Minibinder substitutions against an AsnC family transcriptional regulator

The target was a transcriptional regulator of the AsnC family from Pseudomonadota, possibly a single domain of the full protein. Its binding site comprised a strand, a neighbouring helix and nearby loops.

Target sequence: MQNLSDTERKILSLLQENARQSLTEIAQKIGTSRTNVKTKIDRLYDAGIIKRFTVDLEDTDVRNTGTLKSFFHVHLTEPACETLFDHVKKWEEVKGCWTVSSPTTDMIVMVEAISQEALESARFRISKLPYVDSMHTTFVLREWQHKL

Starting minibinder, 65 residues: GSGSVTATITEGDDYVSAEIIDAKGNTYDMIYYFDSNESPEEKREAIRYLKRFVRNYVEFLRRRQ

Predicted starting complex, target first:
């Protein structure tokens, strides 16, 4: 995690407690201006520390949603995990990316797609990235729990 | 057939699984483990869903490849 100022840490803590707080409420609790809070939140957004505001929903059966969720198991010709991550880190469909310990897999990339075409496009685009040797796709058929 | 899309479905006592191999050798898998609380009908529904998913994805791959 990047180095955060005390003010930035306080803002993040308040948002984790109640993301619906106004900028004015946050500013009052911290003892700073609304403008300073906005500037800090914008900076946290730009730095990727705050990705988005979202809601946590009860577990859903993916069979009924039409959304495809999968894990791409990526084998690299060289130890180039950071290079692959740099290529995919801003892709909206990429929901997770890990370096793993496996004889045949160097990275796992989790993708959510709204169609078969979107999923295959993501797989193909990753398969063409530098150092990608081979890929294996595992489909998620049921998600028992998803915590943010 | 090196130019074909193939699929294998395996039904075990407590799971159903599939593997798809496309014309270029890319592999895809899925597995559904049956929950002890699932009724026989729920298990049949899961197997039917997996078979339909496989059929649809194989057809999709064949159209693109």
């Amino acid at each position: 995690m990047q180095n955060l100022s005390d003010t930035e840490r306080k803002i993040l803590s308040l948002l984790q407690e109640n993301a619906r707080q106004s900028l004015t409420e946050i500013a009052q609790k911290i003892g700073t201006s609304r403008t300073n809070v906005k500037t800090k939140i914008d900076r946290l957004y730009d730095a990727g520390i705050i990705k988005r505001f979202t809601v946590d929903l009860e577990d859903t059966d993916v069979r009924n949603t039409g959304t495809l969720k999968s894990f791409f198991h990526v084998h690299l010709t060289e130890p180039a995990c950071e290079t692959l991550f740099d290529h995919v880190k801003k892709w909206e469909e990429v929901k997770g990316c890990w370096t793993v310990s496996s004889p045949t897999t160097d990275m796992i990339v989790m993708v959510e797609a709204i169609s078969q075409e979107a999923l295959e496009s993501a797989r193909f685009r990753i398969s063409k990235l530098p150092y990608v040797d081979s890929m294996h796709t595992t489909f998620v058929l049921r998600e028992w729990q998803h915590k943010l | 057939g090196s130019g074909s899309v193939t699929a294998t479905i395996t039904e075990g006592d407590d799971y159903v699984s599939a593997e798809i191999i496309d014309a270029k050798g890319n592999t895809y898998d899925m597995i559904y483990y049956f929950d002890s609380n699932e009724s026989p009908e729920e298990k049949r529904e899961a197997i039917r869903y997996l078979k339909r998913f496989v059929r649809n994805y194989v057809e999709f791959l064949r159209r693109r490849q």

All structures and binding outcomes below were computational estimates, and none was measured.

In the starting model, the binder's third strand paired with the target strand at T137 and F139. The binder's helix lay against target F139 and the target helix carrying Q116, E117 and E120. Each mutant made one binder substitution in the best design so far and was compared with it.

1. M30->A, in the binder's third strand, was predicted to be advantageous. Alanine kept methionine's contacts with target F139 and L141, and binder L50 now reached target L141 too. A methyl group apparently sufficed on this hydrophobic patch and may have let the surfaces settle closer. A30 was carried forward.

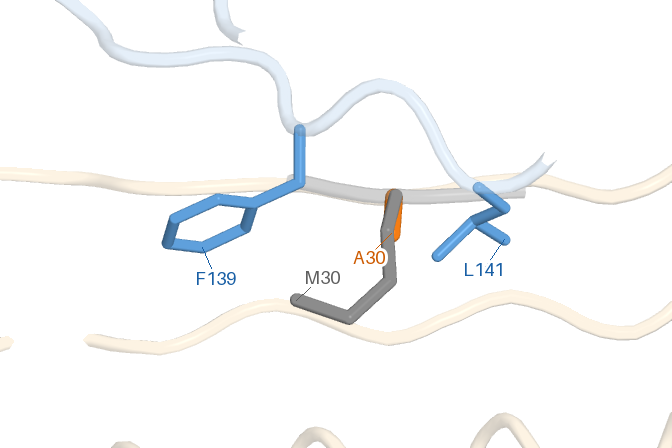
M30->A beside target F139 and L141, with the old side chain gray, the new one orange and target residues blue. Only one of the repeated predictions is pictured each time, with dashes for its possible hydrogen bonds; only those that persist from model to model count as bonds in the text.

2. Y32->E, further along that strand, left predicted affinity about the same. Tyrosine had only grazed target L141, R142 and W144, whereas glutamate formed a salt bridge with R142. An exposed charge pair competes with water, which may explain the lack of gain. Y32 stayed.

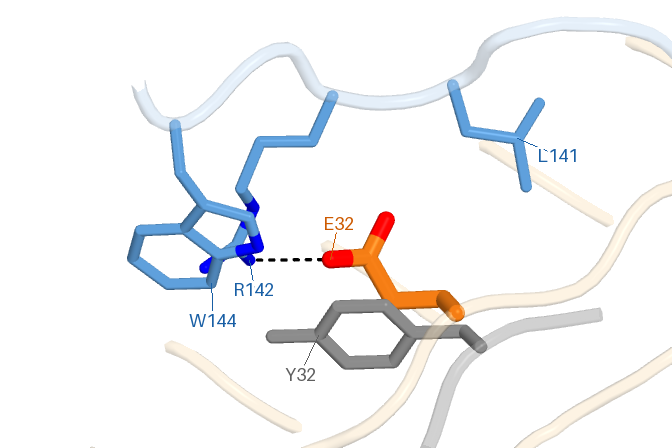
Y32->E with target L141, R142 and W144.

3. Y57->H, in the binder's helix, was predicted to be tolerated but offered no advantage and was not kept. Tyrosine had rested against target Q116, L119 and F139. Histidine lost L119, retained the other two and added a hydrogen bond to Q116. Its smaller ring seemed an adequate replacement on this partly polar surface.

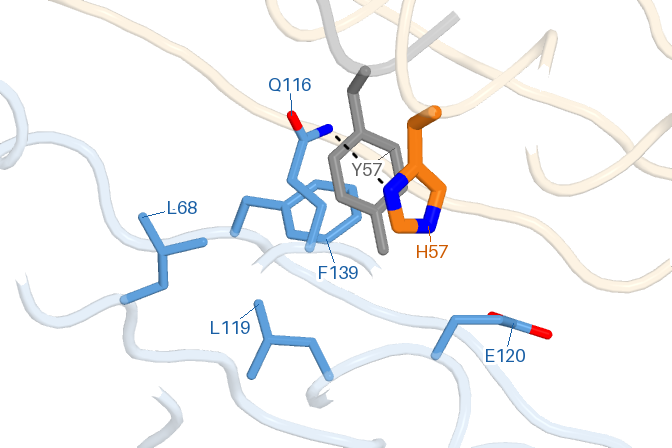
Y57->H among target L68, Q116, L119, E120 and F139.

4. F60->Y, about a helical turn later, was expected neither to help nor to hurt. Phenylalanine had lain against target Q116, E117 and E120, and tyrosine touched only the two glutamates. The added hydroxyl found no steady hydrogen-bond partner, and F60 remained.

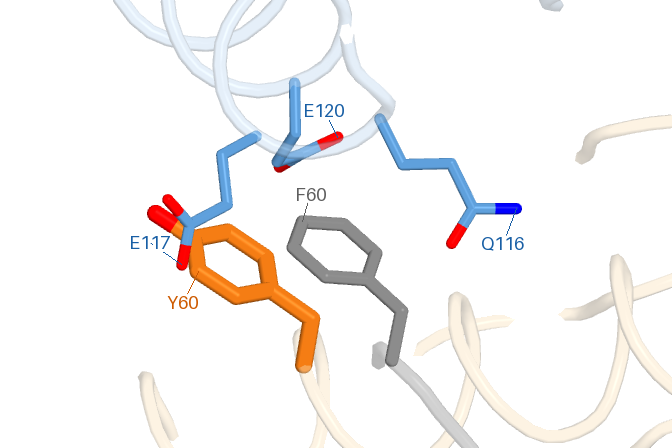
F60->Y against target Q116, E117 and E120.

5. I20->V, in the binder's second strand, made no clear difference to predicted affinity. Isoleucine had just brushed target F139, and the shorter valine made no lasting contact with the target. So marginal a contact probably contributed little. The substitution was not adopted.

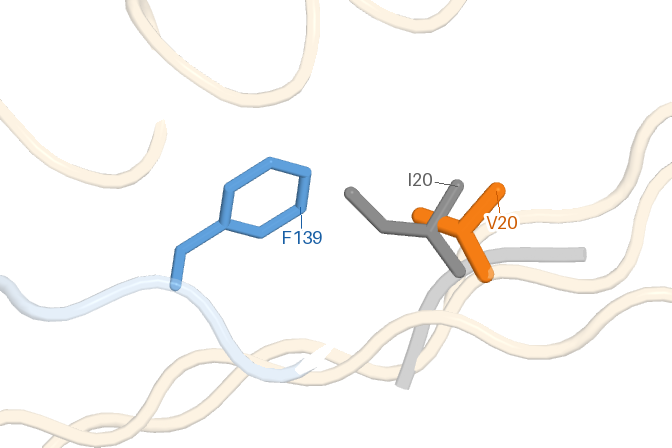
I20->V near target F139.

6. D29->V, in the pairing strand, gave a poorer predicted binder and was dropped. Aspartate had lain against target H136 and T138 and hydrogen-bonded to both. Valine kept only the backbone pairing with target T137 and F139, and binder T27 also lost its hydrogen bonds to H136. Although valine generally suits strands, this face apparently needed a polar partner.

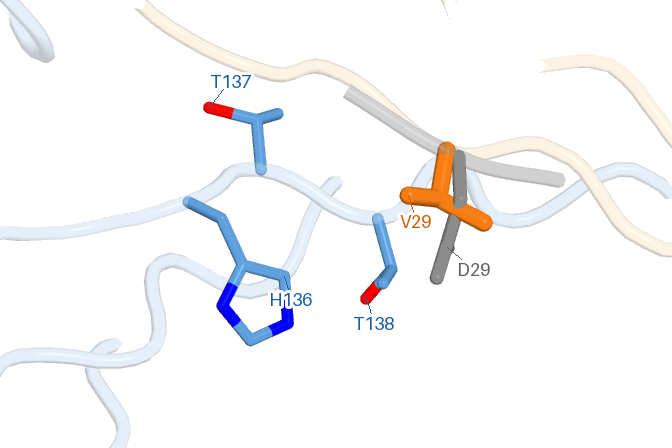
D29->V opposite target H136, T137 and T138.

7. N26->V, near the start of the same strand, was predicted to be tolerated, with no gain. Asparagine's hydrogen bond to target R123 gave way to a nonpolar contact with that arginine. The two interactions seemed to be of similar worth, and N26 was retained.

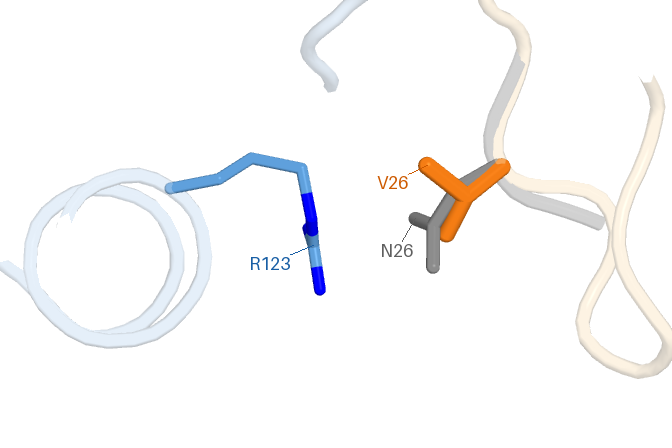
N26->V beside target R123.

8. With R52->N, in the binder's helix, predicted affinity held roughly level. Neither side chain made a persistent contact with the target, so removing the positive charge presumably cost the interface nothing. The best design so far was unchanged.

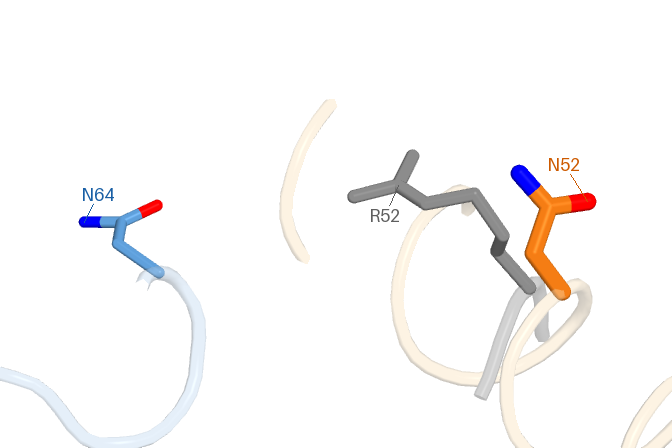
R52->N with target N64.

9. Y28->I, in the pairing strand, was predicted to be severely damaging and was rejected. Tyrosine had nestled against target R123, T137 and F139, while the mutant could not be placed reliably on the target. A short, branched side chain probably could not replace a broad ring lying against both an arginine and another aromatic.

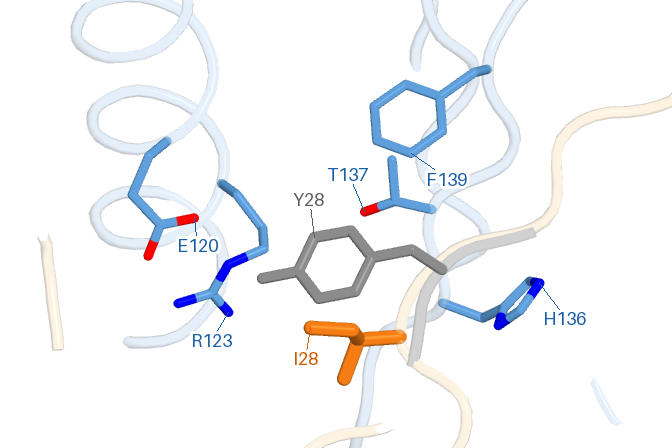
Y28->I laid onto the earlier design's pose, with target E120, R123, H136, T137 and F139.

10. R52->Y was expected to bind about as well as the best design so far and was not kept. Like arginine and asparagine, tyrosine formed no stable contact with the target. This helix position appeared to lie outside the working interface.

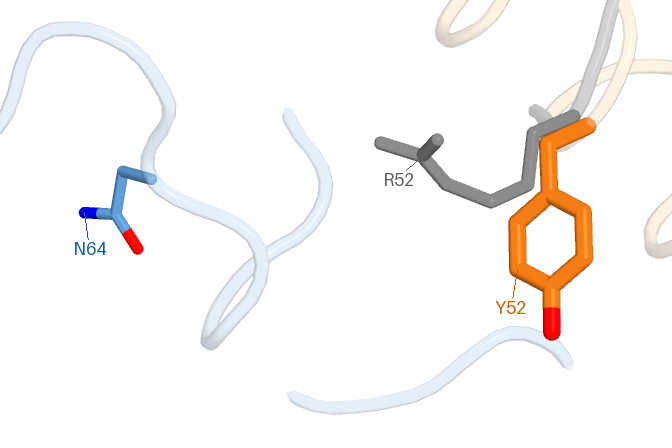
R52->Y with target N64.

11. Predicted affinity fell sharply with Y57->D, which was discarded. Tyrosine had covered target Q116, L119 and F139, but the mutant had no dependable bound model. Aspartate probably left the hydrophobic part of this patch uncovered, and its charge may have been unwelcome near target E120.

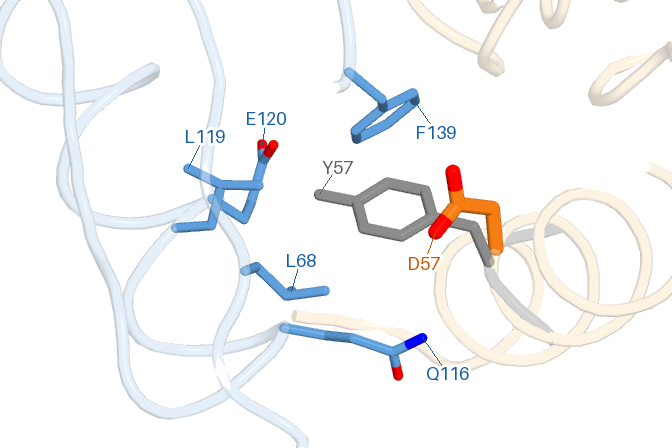
Y57->D laid onto the earlier design's pose, with target L68, Q116, L119, E120 and F139.

12. Y57->N was also expected to be a much weaker binder and was set aside. Its placement was too uncertain to show what became of tyrosine's contacts with target Q116, L119 and F139. Since asparagine is neutral, charge alone was unlikely to explain the losses here. Histidine had been tolerated, which pointed to a need for a ring or comparable bulk.

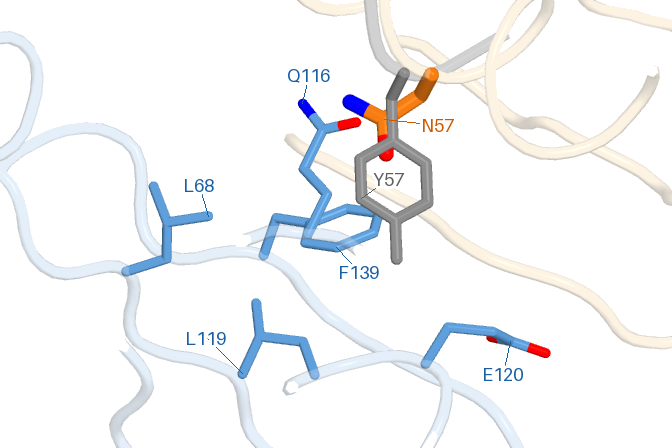
Y57->N among target L68, Q116, L119, E120 and F139.

13. Y28->L gave a far poorer predicted binder, so Y28 stayed. As with isoleucine, no trustworthy complex emerged once the ring against target R123, T137 and F139 was removed. Hydrophobicity alone seemed insufficient, though these mutants did not separate the value of the ring from that of its hydroxyl.

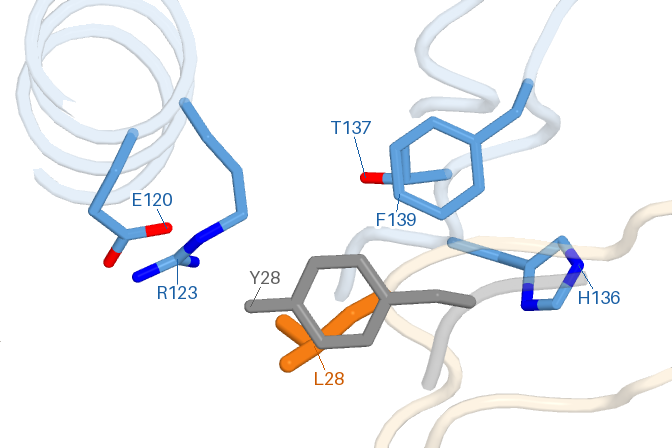
Y28->L laid onto the earlier design's pose, with target E120, R123, H136, T137 and F139.

14. Predicted affinity rose with N26->D. Asparagine's hydrogen bond to target R123 became a salt bridge, and aspartate also touched target M135 and hydrogen-bonded to its backbone. Binder T27 gained backbone pairing with M135, although binder D29 lost its hold on target T138. The carboxylate probably secured the end of the strand and let the pairing extend. D26 joined A30 in the best design so far.

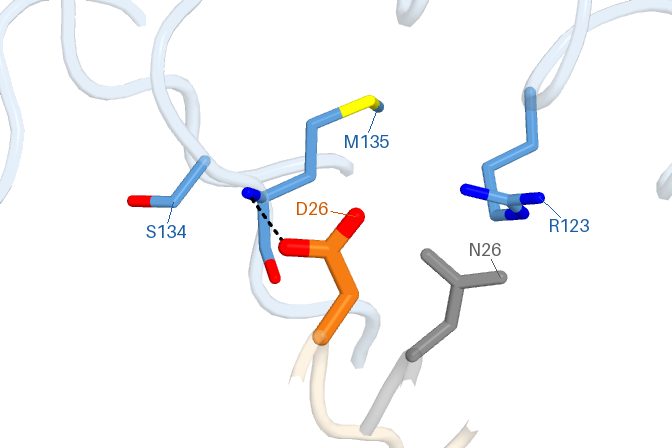
N26->D with target R123, S134 and M135.

15. F60->L was expected to help and was carried forward. Leucine touched target Q116 and E117, just as phenylalanine had in the preceding design, and binder D29 regained its hydrogen bond to target T138. The local contacts did not explain the gain, though a smaller side chain may have fitted more easily between the helices.

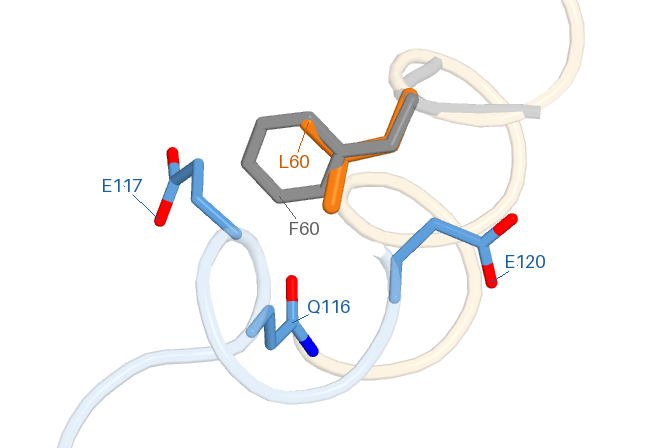
F60->L against target Q116, E117 and E120.

16. D26->I was predicted to be strongly damaging, and D26 was retained. Isoleucine still touched target R123 but lost the salt bridge and both interactions with target M135, and binder T27 no longer paired with M135. Valine had earlier matched asparagine, so the fall probably reflected the loss of aspartate's interactions more than an intolerance of nonpolar groups. Isoleucine's extra bulk may have added to it.

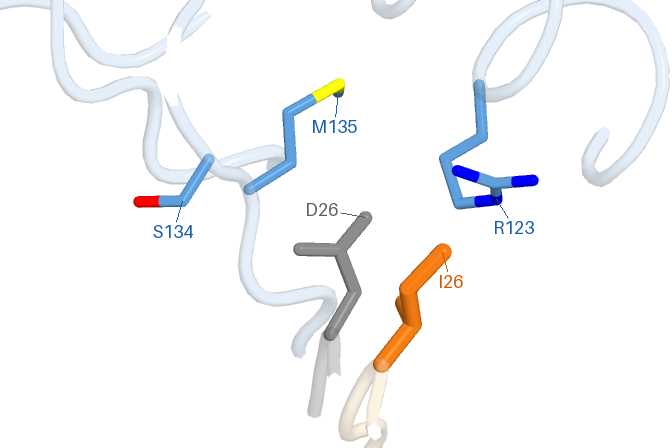
D26->I with target R123, S134 and M135.

17. L50->Y, in the binder's helix, was expected to hurt and was not adopted. Leucine had scarcely reached target L141, whereas tyrosine pressed against it. However, hydrogen bonds from binder D29 to target T138 and from binder Y57 to target Q116 disappeared. The larger ring may have nudged the binder out of position.

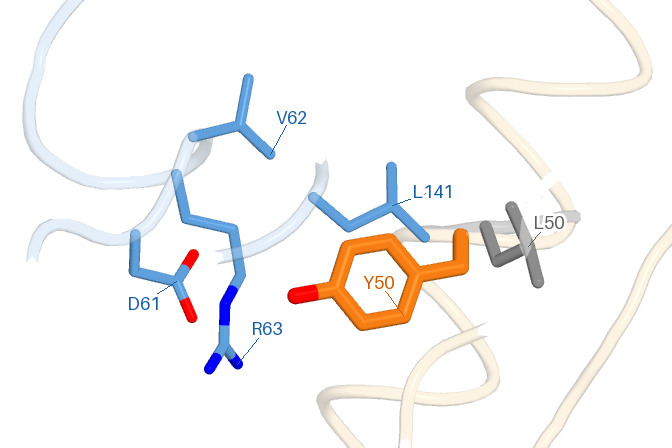
L50->Y near target D61, V62, R63 and L141.

18. D22->N, in the binder's second strand, left predicted affinity essentially unchanged and was not kept. Both residues only skimmed target R123, so this charge seemed to matter little. In the helix, binder R64 lost a salt bridge with target E120 while binder R63 gained one with target E117, changes that may have offset each other.

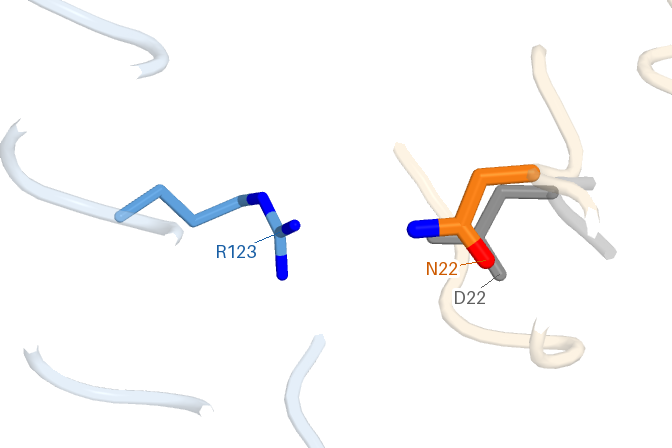
D22->N near target R123.

The best design overall combined M30->A, N26->D and F60->L. It had a confidently modelled interface and was expected to be a much stronger binder than the starting design.

Final sequence: GSGSVTATITEGDDYVSAEIIDAKGDTYDAIYYFDSNESPEEKREAIRYLKRFVRNYVELLRRRQ

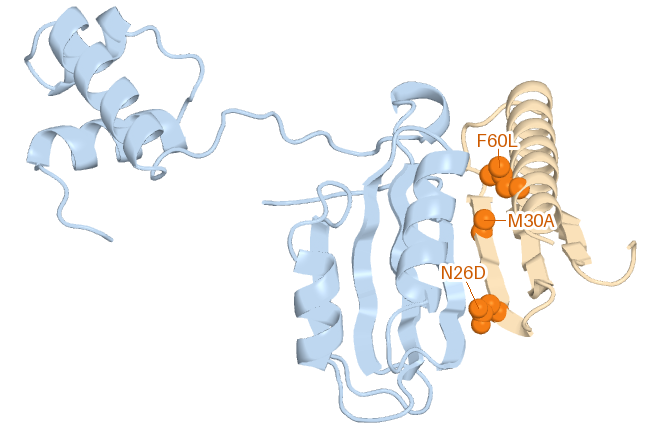
The final complex, with the target pale blue, the binder pale orange and side chains that differ from the start shown as orange spheres.

Overall, the predictions favored a binder strand paired with target M135, T137 and F139, with side chains matched to the surface beside it. These were aspartate at binder position 26 for target R123 and the M135 backbone, tyrosine at 28 against target R123, T137 and F139, and a hydrogen-bonding side chain such as aspartate at 29 for target H136 and T138. A small alanine at 30 suited target F139 and L141. In the binder's helix, they favored a ring at 57, tyrosine or histidine, over target Q116 and F139, and leucine at 60 against target Q116 and E117.

The predictions disfavored aliphatic replacements for binder D26, Y28 and D29, short polar residues at 57 and a bulky ring at 50. The substitutions tried at peripheral binder positions 20, 22, 32 and 52 made little predicted difference, even when one added a salt bridge.